The target is the cation:proton antiporter regulatory subunit from Actinomycetota bacterium.

Target sequence: MTSEIEETQLPGVGVRYSFSTSSDTHVSVLHHHSGRHELFVGDPDDPDASQLVLEFDDEDSRVLAEMLGASKVIREIDRLQQSVAGLSIEWLRVPAGAPAVGRSIGELEIRSTTGVTVVAALRHGEALPVPGPEFAIEHGDTFVIMGRPEAIRRADALLRG

Starting minibinder sequence: QRPRRRLTITIKIPGGESYEFDIPLSAAAELFYANKRKRKAGEKILKALKKAILEYLKENGVDVEGIEIEFTVQ

Predicted structure:
């Protein structure tokens, strides 16, 4: 069962949000501009016959959200944002004479040494996703690497000199 | 001054919220969309990158179930 939140502006009053639960119950929350909130539940057979179930303020709303698990969702969103904000992706071409030439990914222990993930290698116009530890590095290879900026800098030094 | 080409990553969470961030592409990455052969290689790289990003998020404690990742090149 799909649920979509429908938002209705009520000038002079507030904003009403509504959706249908997976069990086909119609649920509405009216957010008054005053800070008062009202939760309504409708009859599955008559959604227009909504009944007021709960009247609450912003503090009650915060407690209710915590009880429903919304605080976990907010923390996960924050964690995701922080993880993404610290992420860099770079394309590093290995020049001739680089110290990495002739060594394998596993021999260099690239991830443990630098902290980056090697996403793919590009050689002769061909992409090689997730190259294994046995992948022998050649000059002209381009590596797609992902990690924090300081890890990217370490990988740059390791792969390019 | 702004780079001309960027990879925009959209992370969609179940329930409809989306998060975007831009990652500058090197000039070499832009060539993957310039002809058929390079576009094919670029698609493989982006698929691998999607998998790597999901694993990265998982390692950082993010519940990745139902997360969708989309790539857009401007």
């Amino acid at each position: 069962m799909t649920s979509e939140i429908e938002e209705t502006q009520l000038p002079g009053v507030g904003v009403r949000y509504s959706f249908s639960t997976s069990s086909d119950t119609h649920v509405s929350v009216l957010h008054h501009h005053s800070g008062r909130h009202e939760l309504f539940v409708g009859d599955p057979d008559d959604p227009d016959a909504s009944q007021l179930v709960l009247e609450f303020d912003d503090e009650d709303s915060r407690v209710l959200a915590e009880m429903l698990g919304a605080s976990k969702v907010i923390r996960e969103i924050d964690r995701l944002q922080q993880s993404v904000a610290g992420l860099s992706i770079e394309w590093l071409r290995v020049p001739a004479g680089a110290p990495a030439v002739g060594r394998s990914i596993g021999e260099l222990e690239i991830r443990s040494t630098t902290g980056v993930t090697v996403v793919a290698a590009l050689r002769h116009g061909e992409a090689l996703p997730v190259p294994g530890p046995e992948f022998a590095i050649e000059h002209g290879d381009t590596f797609v690497i992902m990690g924090r900026p300081e890890a990217i800098r370490r990988a740059d030094a390791l792969l390019r000199g | 001054q702004r780079p001309r080409r960027r990879l925009t990553i959209t992370i969609k969470i179940p329930g409809g919220e989306s998060y975007e961030f831009d990652i500058p592409l090197s000039a070499a990455a832009e060539l993957f969309y310039a002809n058929k052969r390079k576009r094919k290689a670029g698609e493989k790289i982006l698929k691998a990158l999607k998998k790597a990003i999901l694993e990265y998020l998982k390692e950082n404690g993010v519940d990745v179930e139902g997360i969708e990742i989309e790539f857009t090149v401007q």

All structures and binding outcomes here are computed predictions, not measurements.

The first mutant changes K to L at position 44 and E to I at position 59, in the binder's second helix. K44 rests on target A127, and E59 forms a salt bridge with target R111. Predicted binding resembles that of the starting design, which remains the incumbent. L44 meets target P129 and I59 has no steady partner, so the salt bridge may be dispensable.

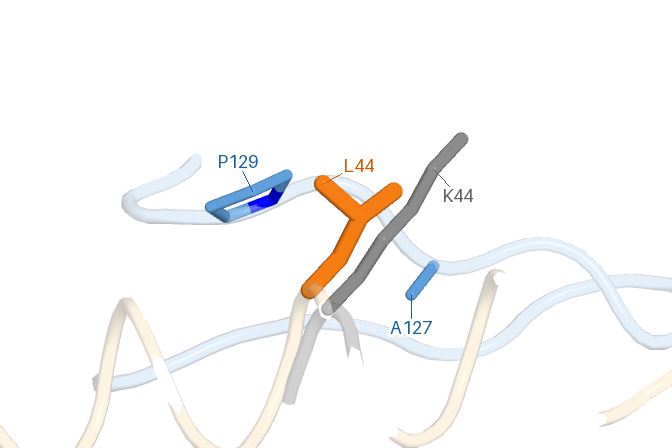
K to L at position 44, with the old side chain gray, the new one orange, and target A127 and P129 blue. The close-ups each come from a single predicted structure, whose polar contacts are dashed; only those that persist from model to model count as bonds in the text.

Next come A to K at helical position 48 and G to L at loop position 61. A48 grazes target V119 and P129, while G61's backbone hydrogen-bonds to target R79. The pair is unfavorable for predicted binding and is dropped. K48 adds little contact and L61 loses the hydrogen bond, perhaps because the loop needs glycine's flexibility.

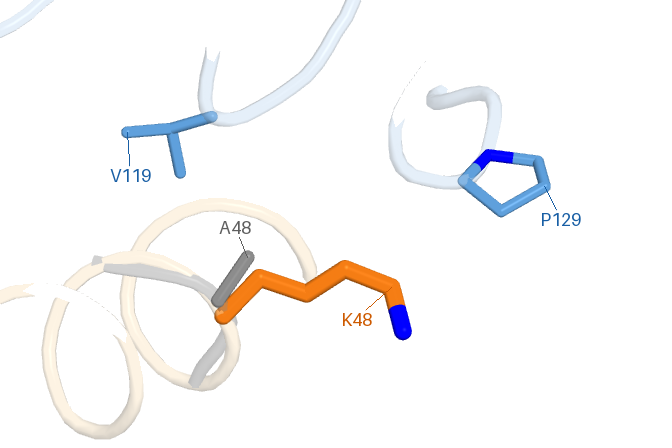
A to K at position 48, beside target V119 and P129.

Y to M at position 19, in the second strand, accompanies L to F at position 49, in the second helix. Y19 touches target I77, L80 and Q81, and L49 touches target I89 and V119. The computed verdict is strongly unfavorable. M19 loses Q81, while F49 keeps leucine's partners, though its ring may fit them poorly.

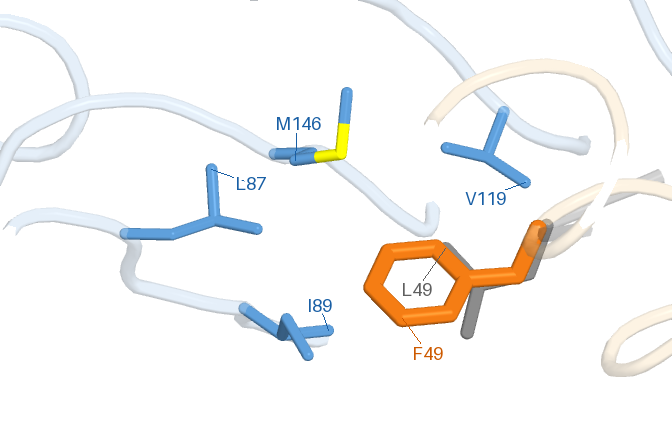
L to F at position 49, among target L87, I89, V119 and M146.

The second strand takes F to L at position 21 and I to A at position 23, replacing residues that lie against target V84 and I89, respectively. Modelled binding matches the incumbent's, and neither is kept. Both smaller side chains only brush the target, suggesting that bulk here is optional.

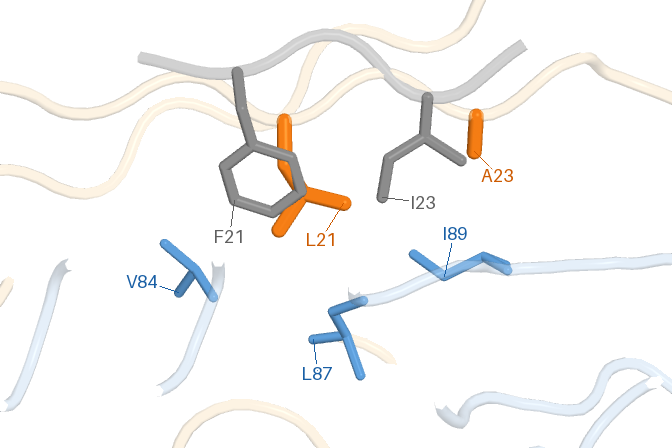
F to L at position 21 and I to A at position 23, near target V84, L87 and I89.

The second helix receives L to P at position 49 and N to M at position 60. L49 sits on target I89 and V119, while N60 skims target R79 and S83. The combination is highly unfavorable for predicted binding. The mutant cannot be placed reliably, plausibly because proline disrupts the helix.

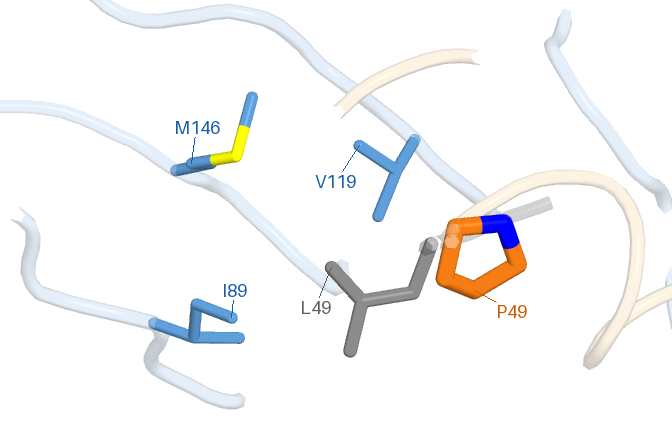
L to P at position 49, with target I89, V119 and M146.

F to M at position 32, in the first helix, comes with V to I at loop position 62. F32 contacts target L122, and V62 contacts target R79 and L80. The predicted verdict is neutral, so the incumbent stays. I62 keeps both partners, while M32 lets go of L122, apparently a nonessential contact.

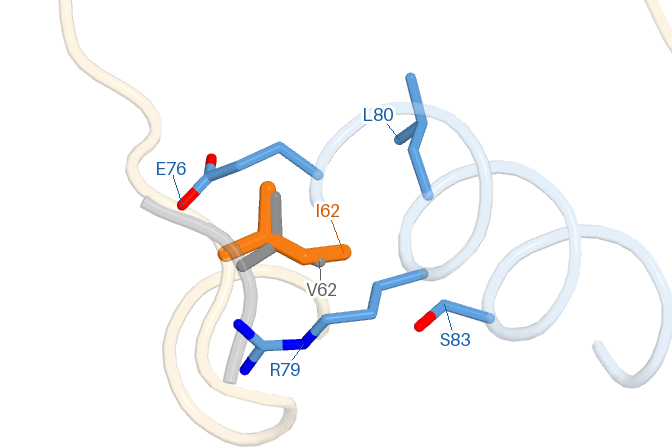
V to I at position 62, near target R79 and L80.

Another mutant combines E to Y at strand position 17 with Y to W at helical position 56. E17 grazes target I77, while Y56 lies against target S83, L87 and M146 and hydrogen-bonds to the S83 backbone. Predicted binding surpasses the incumbent's, and both mutations carry forward. Y17 covers target V73 and I77. W56 keeps the backbone bond, adds another hydrogen bond to S83, and reaches target G147 and R148. The larger aromatic groups probably bury more surface, though their contributions cannot be separated.

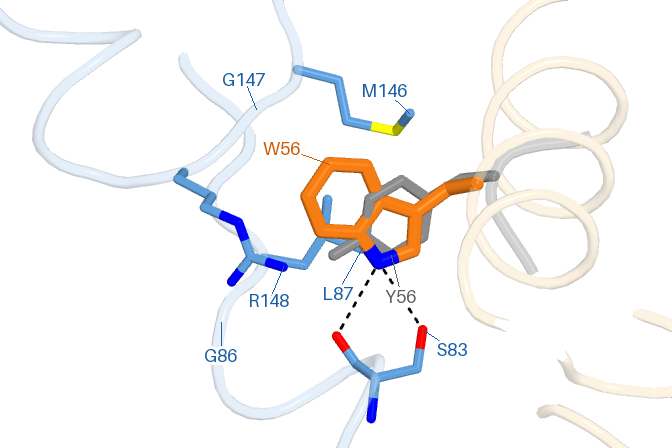
Y to W at position 56, among target S83, L87, M146, G147 and R148.

L to W at position 49 and A to V at position 52 alter neighboring helical turns. L49 contacts target I89 and V119, and A52 contacts target M146. Together they are very unfavorable for computed binding. No reliable bound arrangement emerges, possibly because the added bulk keeps the helix from seating.

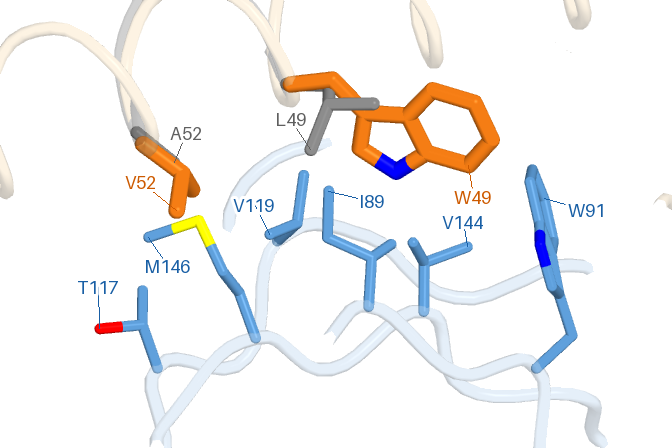
L to W at position 49 and A to V at position 52, laid onto the earlier pose beside target I89, V119 and M146.

A to N at position 48 is paired with I to R at loop position 67. A48 lightly touches target V119 and P129, and I67 skims target L80. The modelled verdict is unfavorable. Yet N48 hydrogen-bonds to the V119 backbone, and R67 forms a salt bridge with target E76. These gains may not repay the cost of dehydrating polar groups, or the loss of strand packing on target I77 and V84.

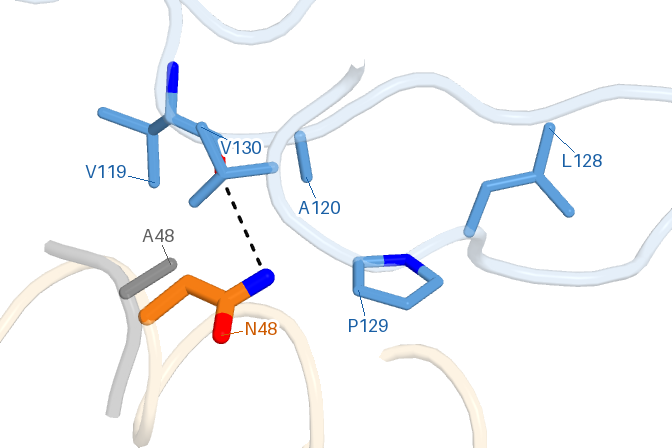
A to N at position 48, near target V119, P129 and V130.

I to G at position 45 joins A to V at position 52, both in the second helix. I45 nestles against target W91, L122 and A127, and A52 against target M146. Predicted binding falls far behind the incumbent's. G45 retains only faint contact, V52 adds target T117 and V119, and binder W56 loses a hydrogen bond to target S83. Glycine likely leaves a cavity and loosens the helix, while valine may crowd it.

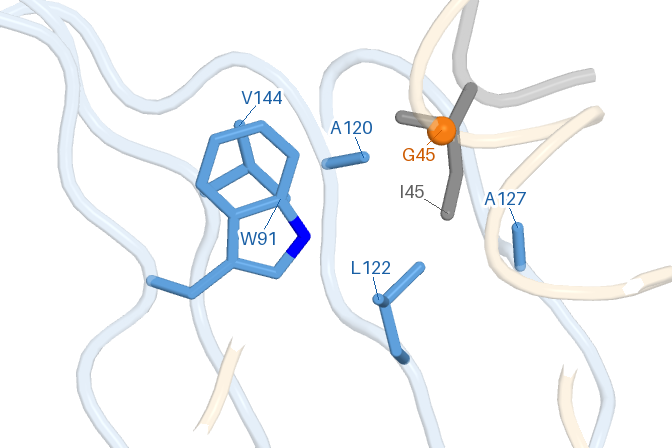
I to G at position 45, among target W91, L122 and A127.

Next are Y to N at position 19 and, in the first helix, A to S at position 28. Y19 now contacts target L80, Q81 and V84, while A28 brushes target L122 and T142. The pair is neutral for predicted binding and is not retained. N19 holds only L80, suggesting that the ring is unnecessary.

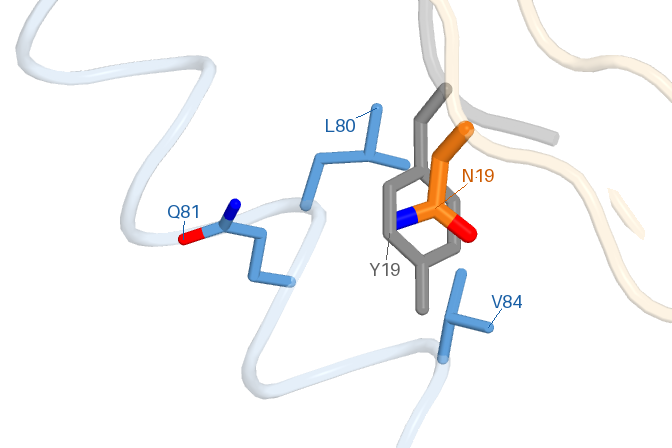
Y to N at position 19, beside target L80, Q81 and V84.

L to F at position 49 returns, now with G to S at position 61. L49 rests on target I89 and V119, and G61 grazes target R79. The computed verdict is unfavorable. Both replacements keep those contacts, but binder L57 loses target L80, and binder A41 loses target E126. Phenylalanine may shift the helix, although no mutant tests it alone.

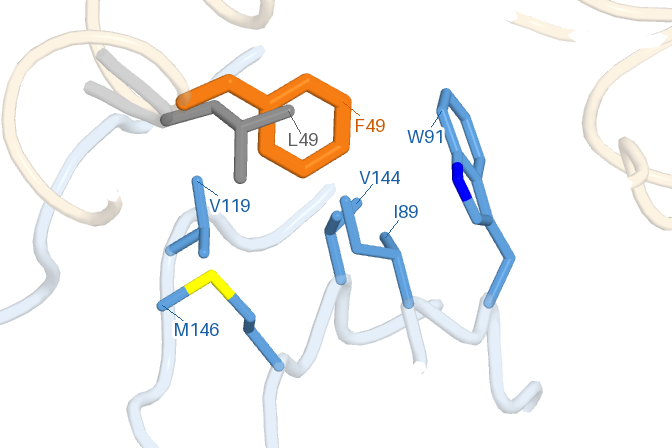
L to F at position 49, with target I89, W91, V119 and M146.

L to A at position 31 and R to S at position 37 replace helical residues without steady target partners. Expected binding is similar to that of the incumbent, which stays. Neither new residue engages the target, which may explain the tolerance.

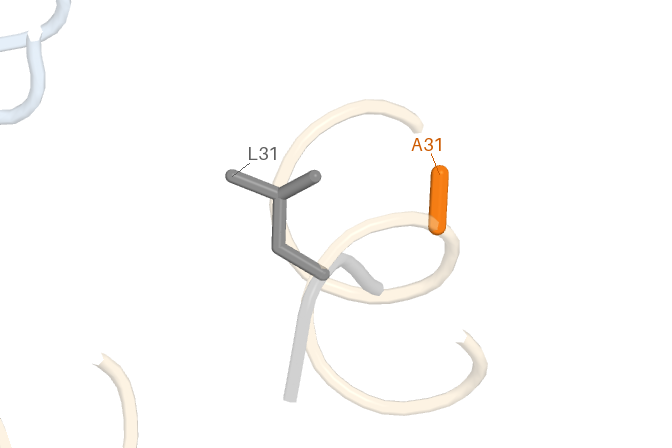
L to A at position 31, with the old binder laid onto the new pose and no target residue close enough to draw.

L to M at position 31 comes with D to K at loop position 63. L31 has no steady partner, and D63 skims target E76. These mutations are neutral for modelled binding and are set aside. M31 stays unengaged and K63 hardly meets E76, probably too loosely for the charge reversal to count.

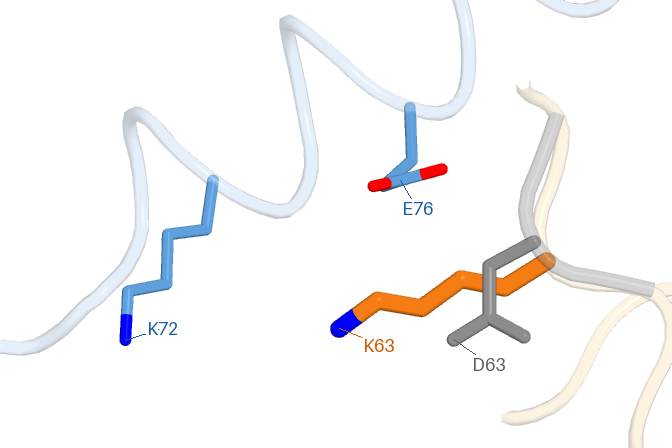
D to K at position 63, near target K72 and E76.

Y to V at position 19 accompanies D to N at position 63. Y19 lies on target L80, Q81 and V84, while D63 grazes target E76. The predicted verdict is favorable, making this the incumbent. V19 keeps L80 and V84, and N63 remains peripheral. New hydrogen bonds join binder Y17 to target Q81, and the backbone of binder P24 to target W91. Valine suits strands and may make room for Y17, though removing a negative charge near E76 could also help.

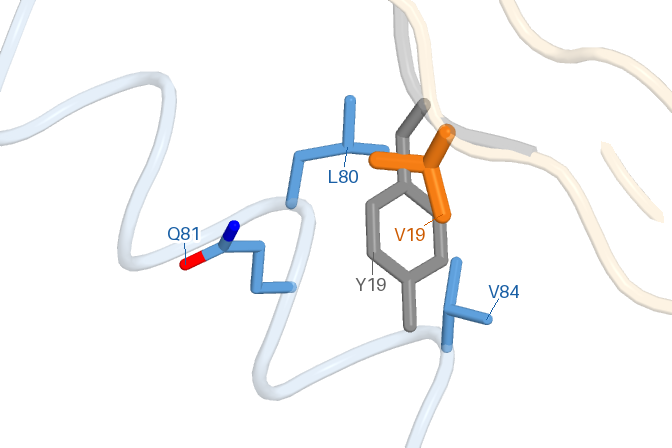
Y to V at position 19, beside target L80, Q81 and V84.

S to P at loop position 26 is combined with F to Y at position 32. S26 has no steady partner, and F32 now touches target W91. Computed binding resembles the incumbent's, so neither is adopted. P26 meets W91 and Y32 reaches target L122 and G125, but binder P24 loses its hydrogen bond, so gains and losses may cancel.

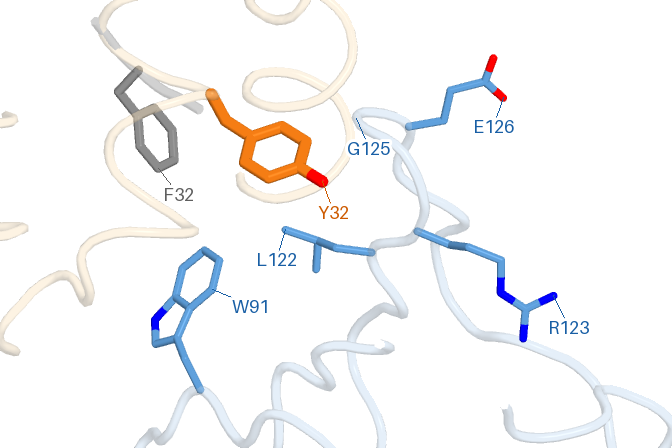
F to Y at position 32, near target W91, L122 and G125.

The second helix takes I to V at position 53 and L to I at position 57. I53 contacts target I89, and L57 contacts target L80. The pair is unfavorable for predicted binding. I57 keeps L80, but V53 loses I89, and binder Y17 loses its bond to target Q81. Valine's shorter reach and isoleucine's branching near the backbone may loosen the fit.

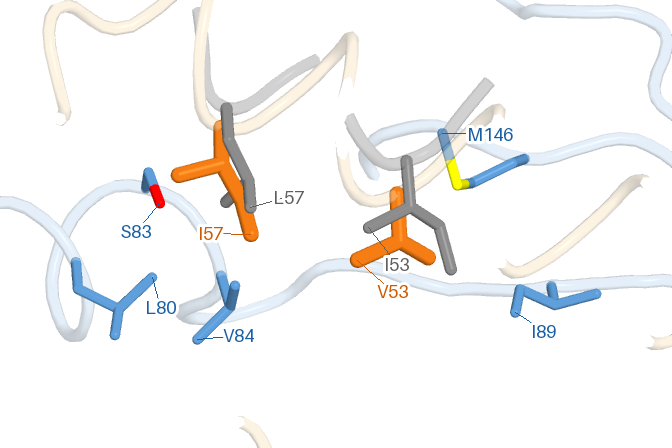
I to V at position 53 and L to I at position 57, with target L80, I89 and M146.

The best design, predicted to bind better than the start, carries E to Y at position 17, Y to V at position 19, Y to W at position 56 and D to N at position 63.

Final sequence: QRPRRRLTITIKIPGGYSVEFDIPLSAAAELFYANKRKRKAGEKILKALKKAILEWLKENGVNVEGIEIEFTVQ

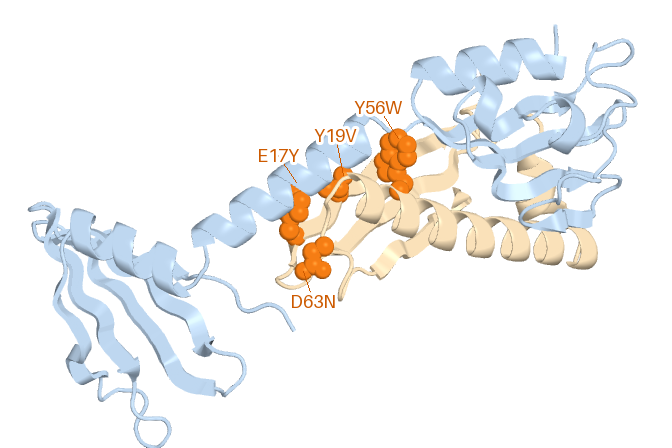
The final complex, with the target pale blue, the binder pale orange and the mutated side chains as orange spheres.

The predictions favor a binder that covers two largely hydrophobic target surfaces: the helix bearing I77, L80 and V84, and the strands bearing I89, W91, V119 and M146. In the binder's second helix, that means aliphatic I45, L49, I53 and L57, a small A52, and W56, which both packs and hydrogen-bonds. On its second strand, they favor aromatic Y17 beside compact V19, with uncharged N63 in the loop at the rim. Because mutations come in pairs, these individual preferences are inferences.

Binder positions 21, 23, 31, 32, 44 and 59 appear tolerant. The predictions disfavor rings or proline at 49, glycine at 45, extra bulk at 52 and larger polar residues at 48, and they favor preserving snug hydrophobic packing over adding polar contacts at its expense.